# Substitutions in a minibinder against a Streptomyces WXG100 protein

The target is a WXG100 family type VII secretion target from Streptomyces.

Target sequence: MAGDGMKGADTSQLRTLSKTFGHQHTNLHELITALNNATKTSPSYWKGPRADRFRDDWEELRPTLSKFVDSLERARKETNSAAEANDQING

Starting minibinder: EDEGSEEEAREFAELFFQLMERIFKIMKGDGSPIAEELYHLMKDLVIRYFGPDAAKEFKDRFSEVFEEQRRRYEEE

Predicted structure:
Amino acid sequence: MAGDGMKGADTSQLRTLSKTFGHQHTNLHELITALNNATKTSPSYWKGPRADRFRDDWEELRPTLSKFVDSLERARKETNSAAEANDQING
Amino acid sequence: EDEGSEEEAREFAELFFQLMERIFKIMKGDGSPIAEELYHLMKDLVIRYFGPDAAKEFKDRFSEVFEEQRRRYEEE
Repeated sequence: MAGDGMKGADTSQLRTLSKTFGHQHTNLHELITALNNATKTSPSYWKGPRADRFRDDWEELRPTLSKFVDSLERARKETNSAAEANDQING
Repeated sequence: EDEGSEEEAREFAELFFQLMERIFKIMKGDGSPIAEELYHLMKDLVIRYFGPDAAKEFKDRFSEVFEEQRRRYEEE
């Protein structure tokens, strides 16, 4: 439990960090969606064993990308909770 | 050889660069092990599938990340 020694700069920094994680989470989700769509449409213009291997490698990468996106959302929640606790103390 | 395929592959590589740039910013901020794993996986894809020009641009953009991580390890 934080005492009255918590500074507004700490709360502001936590809120900025939480917003950054949220923005990165959204931005990565959009980029991953665009890459998924590009991969889904690529057989119409990109064919051959090399292209097939790329599509397989992309599918292999996707779980790691999903884990990373999840870690950003978790970080957003944790920093947001810390900032809210500081606000309630100040409020 | 398909000119349309090359152009669309380049656009895909640009999406990869944007994604890697976001991962790099987060790794620089908190040193996430999963961000480092993603960096290596995506670097391998760029080298393997997008050709030497894209691989050179990737290397140039992320060489500082690679050297910074090596430097931190050596300071230990």

All structures and changes in binding described here come from computation, and none has been measured.

## L41V + Y49W

L41V + Y49W is predicted to impair binding relative to the starting design. In the binder's second helix, it shortens a leucine and replaces a phenol ring with a bulkier indole. Neither design has a reliable placement on the target, so no contacts can explain the difference.

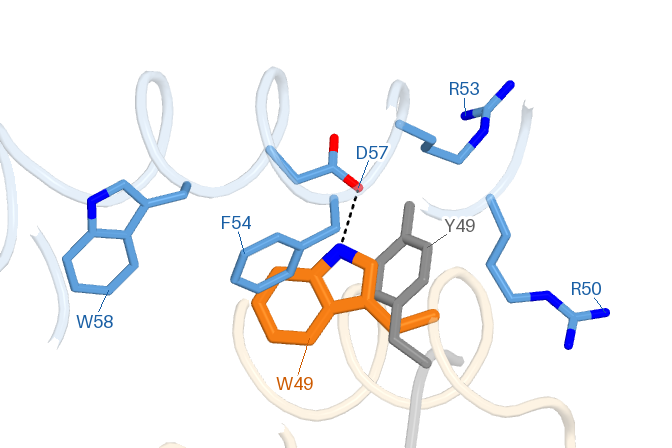
Y49W is shown with target R50, R53, F54, D57 and W58, with the old side chain in gray, the new one in orange and target residues in blue. Only one of the repeated predictions is pictured each time, with dashes for its possible hydrogen bonds; some don't hold up in repeat predictions, and the text doesn't count them.

## I26V

Trimming the first helix with I26V is expected to hurt. Valine keeps the β-branched shape of isoleucine with one carbon fewer, but the binding mode is too uncertain to say what that carbon touches.

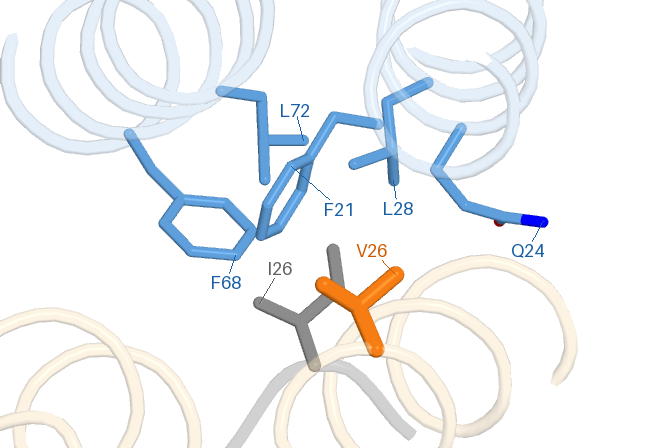
I26V is shown with target F21, Q24, L28, F68 and L72.

## E8D + F50V

The E8D + F50V mutant is predicted to bind less well. It shortens an acidic side chain in the first helix and removes an aromatic ring from the second. Both new residues are poorer helix formers, a possible cost that the unresolved interface cannot confirm.

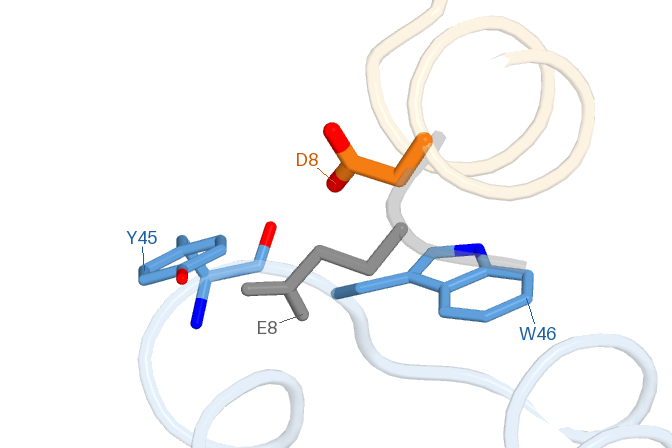
E8D is shown with target Y45 and W46, with the old binder laid onto the new pose.

## E8L + L38F

E8L + L38F is also expected to hurt. The first helix loses a charge and the second gains a ring, but the added hydrophobicity does not settle the binder into a credible pose.

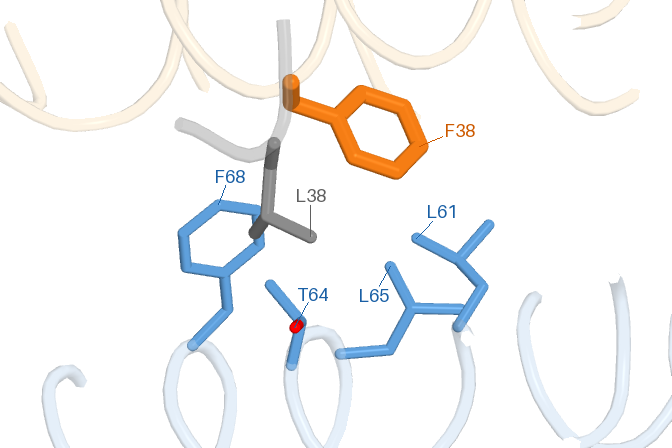
L38F is shown with target L61, T64, L65 and F68.

## I23L

On its own, I23L is predicted to impair binding. This first-helix substitution moves a branch without changing volume, which suggests that shape matters here, although no dependable contacts show how.

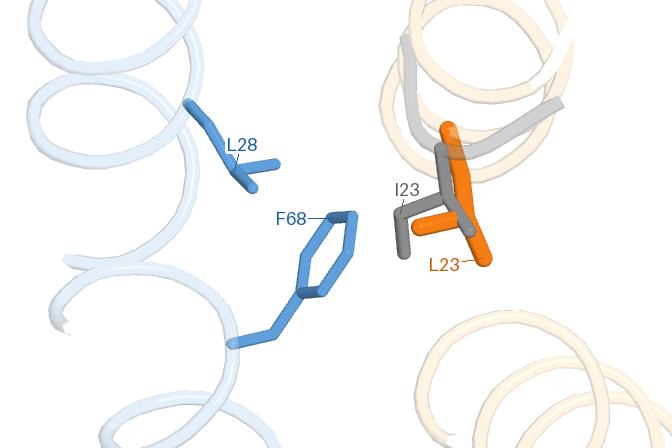
I23L is shown with target L28 and F68.

## F16I + L19W

Predicted binding worsens with F16I + L19W. The pair shifts aromatic bulk about one turn along the first helix. The placement remains uncertain, and the effects of the two substitutions cannot be separated.

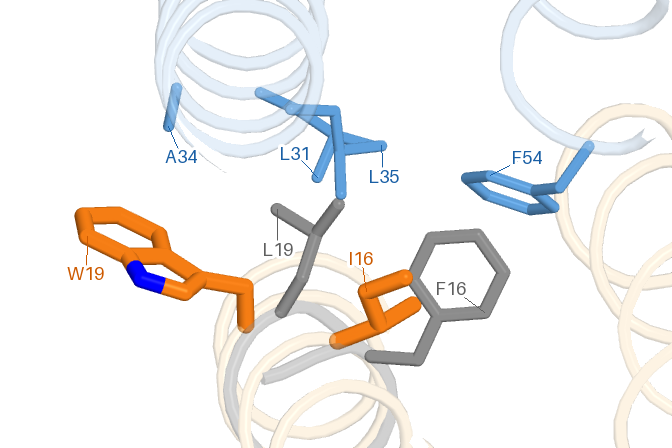
L19W and F16I are shown with target L31, A34, L35 and F54, with the old binder laid onto the new pose.

## L19I + F50I

L19I + F50I is expected to leave binding about the same. Each helix receives an isoleucine, and no trustworthy pose emerges. Both substitutions could be neutral, or one could offset the other. The starting sequence remains the working design.

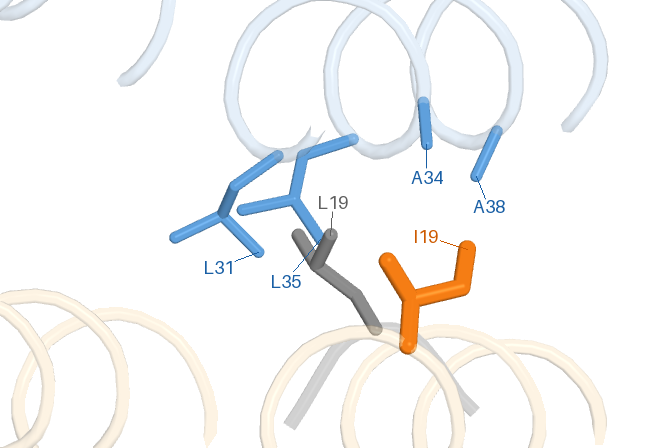
L19I is shown with target L31, A34, L35 and A38, with the old binder laid onto the new pose.

## F12L + L38F

Combining F12L + L38F is predicted to impair binding. The first helix gives up a ring and the second acquires one, again without interpretable contacts. Both mutants containing L38F fare worse, which casts suspicion on it without isolating its effect.

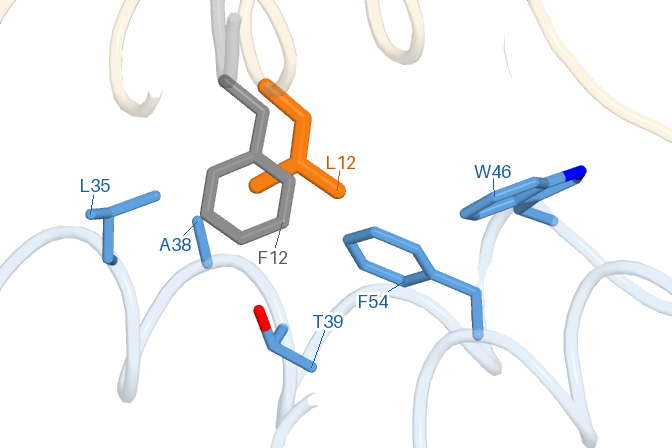
F12L is shown with target L35, A38, T39, W46 and F54.

## Y49K

Y49K is expected to hurt. A flexible, positively charged chain replaces the tyrosine in the second helix. Together with the mutant containing Y49W, this hints that tyrosine itself is useful, though the structures are too uncertain to identify its partners.

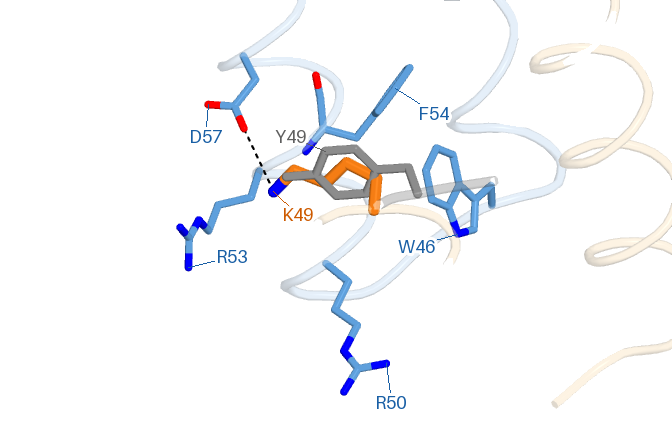
Y49K is shown with target W46, R50, R53, F54 and D57.

## A9I + L19I

A9I + L19I is predicted to improve binding, and it becomes the working design. The binder now adopts a well-defined pose in which both first-helix isoleucines touch the target. I9 rests against target W46, a loop residue, while I19 lies against L31 and L35 on a target helix.

Isoleucine reaches farther than alanine and offers more nonpolar surface to a tryptophan ring, so it may help anchor this end of the helix. At position 19, it gives the two target leucines an aliphatic partner. Since L19I brings no predicted gain alongside F50I, A9I is a tempting explanation, but neither substitution is tested alone.

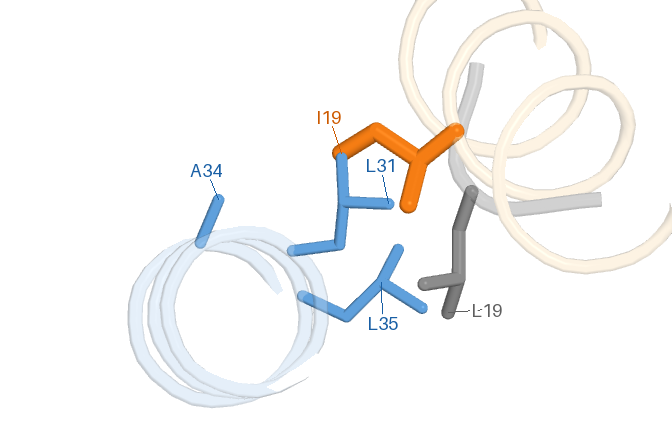
L19I is shown with target L31, A34 and L35, with the old binder laid onto the new pose.

## E8K + F12L

E8K + F12L is expected to help, and both first-helix substitutions are carried forward. Binder K8 lies against target Y45, as E8 does before it, so the charge reverses while the partner stays the same. Binder F12 spreads across target A38, T39, Y45, W46 and F54. The smaller L12 keeps A38 and F54, releases the others and reaches L35.

The binder's N-terminal loop also rearranges. Its D2 gives up packing against target W46 and a salt bridge with R50, but now touches G48 and hydrogen-bonds to the backbone of R50 and A51. Farther along, binder R22 loses target L31. The smaller leucine may let this end of the binder settle differently, although the lysine could also be responsible. F12L belongs to a poorer mutant when paired with L38F in the starting sequence, so its value may depend on context.

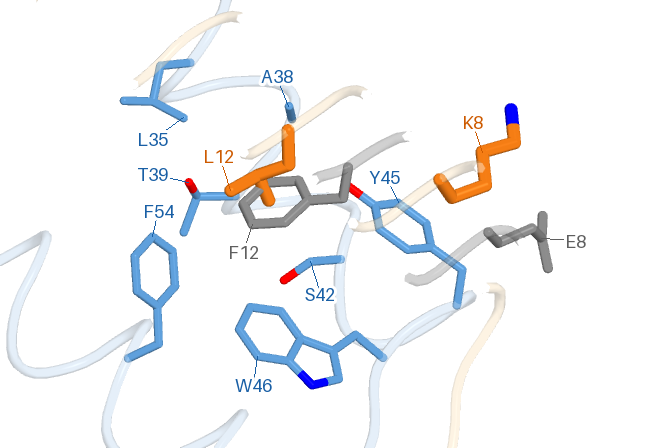
F12L and E8K are shown with target L35, A38, T39, S42, Y45, W46 and F54.

## K8R + Y49I

K8R + Y49I is predicted to impair binding severely, and the pose becomes unreliable. In the working design, binder K8 touches target Y45. Binder Y49 packs against target R53, F54 and D57, and forms hydrogen bonds with D57 and the backbone of R50.

Arginine preserves the charge at position 8, whereas isoleucine supplies neither the ring nor the hydroxyl of tyrosine. Position 49 is therefore the likelier cause, though arginine may contribute.

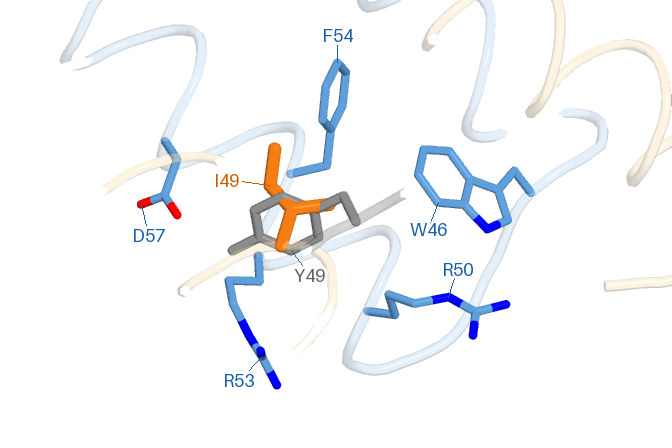
Y49I is shown with target W46, R50, R53, F54 and D57.

## I9Q + S32A

A large loss of binding is expected from I9Q + S32A. Binder Q9 still meets target W46, but brings a polar amide in place of a hydrocarbon side chain. In the loop between the binder's helices, S32 only grazes target F68, and A32 makes no lasting contact.

Binder S5 gains packing and a hydrogen bond with target Y45, the latter to its backbone, and binder L12 reaches W46. However, binder D2 loses its contact with target G48 and its hydrogen bonds to W46 and the R50 backbone. Poorer hydrophobic cover for the tryptophan is a plausible cause, but removing the serine hydroxyl could also unsettle the binder's loop.

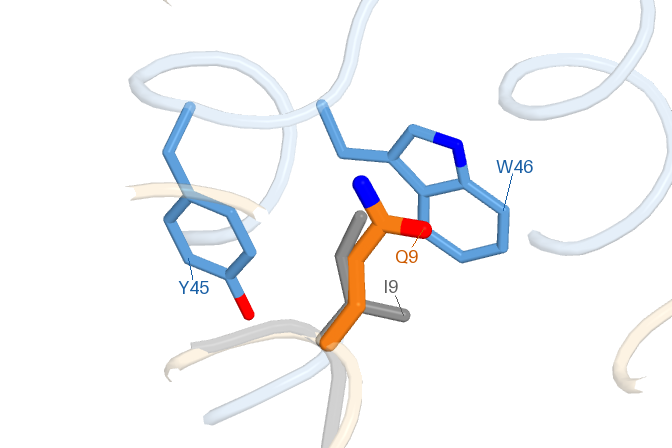
I9Q is shown with target Y45 and W46.

## K8Y + L15E

K8Y + L15E is expected to hurt badly, leaving no dependable pose. Both sites lie in the first helix, where K8 touches target Y45 and L15 covers target A34 and L35. Glutamate would bring a charge to that nonpolar patch with no obvious compensation for shedding water. This is a reasonable explanation, but the tyrosine at position 8 may be unfavorable too.

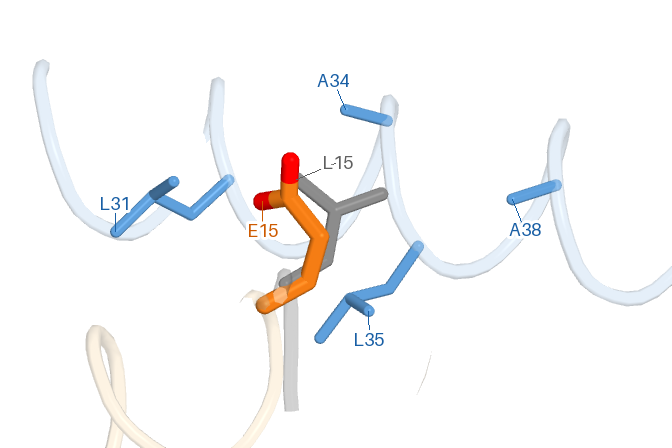
L15E is shown with target L31, A34, L35 and A38.

## G4Q + Y49F

Binding is predicted to suffer greatly with G4Q + Y49F, and the placement again becomes uncertain. Binder G4, in the N-terminal loop, only brushes target Y45 and W46. Glutamine adds bulk there and restricts the backbone.

Phenylalanine retains the ring of binder Y49 but lacks the hydroxyl needed for a side-chain hydrogen bond to target D57. Every mutant that replaces this tyrosine fares worse, consistent with a role for both ring and hydroxyl. The glycine substitution could nevertheless account for much of this result.

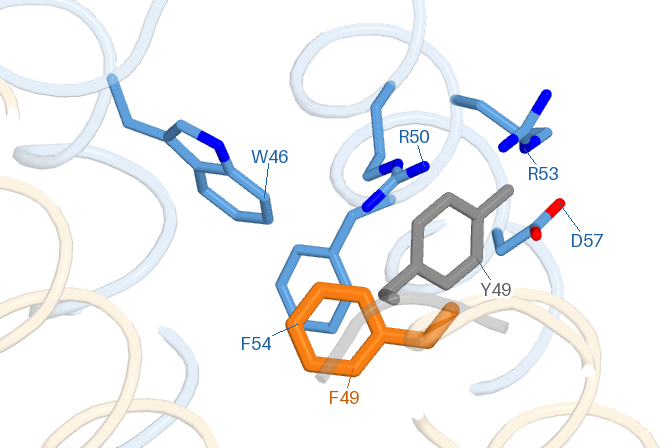
Y49F is shown with target W46, R50, R53, F54 and D57.

## M42V

M42V is predicted to improve binding greatly, and it enters the working design. In the second helix, M42 touches target L61, whereas V42 contacts target L35 and L65. The first helix adjusts as well. Binder L12 gains target W46 and loses L35, binder F16 gains W58, and binder R22 regains L31. Binder L15 leaves target A34 and L35.

This lone substitution can take the credit. Valine is shorter and less flexible than methionine, so a reasonable inference is that it lets the binder's helices seat better against the target's leucines and tryptophans.

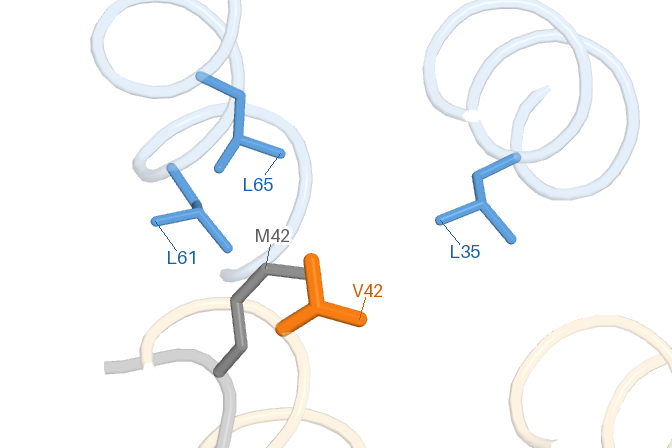
M42V is shown with target L35, L61 and L65.

## The final design

The best design overall carries E8K + A9I + F12L + L19I + M42V. It is predicted to bind far better than the starting sequence, with a confidently modelled interface.

Final sequence: EDEGSEEKIRELAELFFQIMERIFKIMKGDGSPIAEELYHLVKDLVIRYFGPDAAKEFKDRFSEVFEEQRRRYEEE

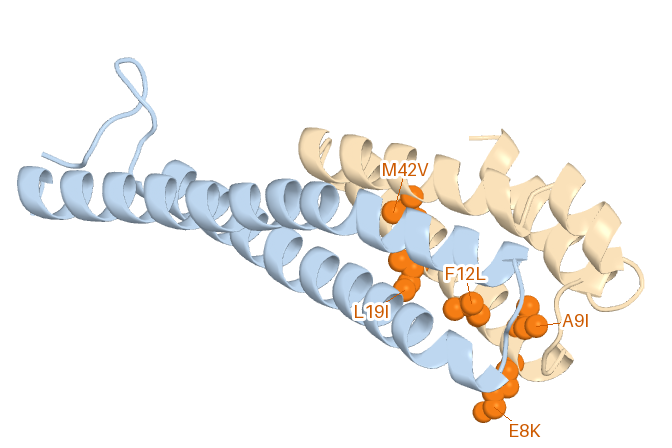
The whole final complex is shown with the target in pale blue, the binder in pale orange and the side chains that differ from the start as orange spheres.

## What this target wants from a binder

The predictions favor two helices with closely fitted hydrophobic side chains. On the binder's first helix, I9 and L12 cover the target's aromatic cluster of Y45, W46 and F54, with binder K8 beside Y45. Binder F16 meets target L35, F54 and W58, while I19, I23 and I26 continue along target L35, L31 and L28.

On the second helix, binder I34, L38 and L41 surround target F68, and binder L45 and F50 meet target F54. Position 42 favors compact valine over methionine against target L35 and L65, the clearest gain from a single substitution. Position 49 favors tyrosine, which combines packing on target F54 with a hydrogen bond to D57.

Polar groups complete the modelled interface. Binder R48 forms a salt bridge with target D57, and binder D30 and S32 hydrogen-bond to target Q24. Binder D2, E3 and S5 form hydrogen bonds along the target stretch from Y45 to A51, largely to its backbone.

The predictions argue against replacing binder Y49 and, with less structural support, against I23L and I26V. Paired substitutions also counsel caution over polar residues at binder positions 9 and 15, phenylalanine at 38, and replacing G4 or S32. Overall, they favor nonpolar side chains that fit the target's surface over simply adding hydrophobic bulk.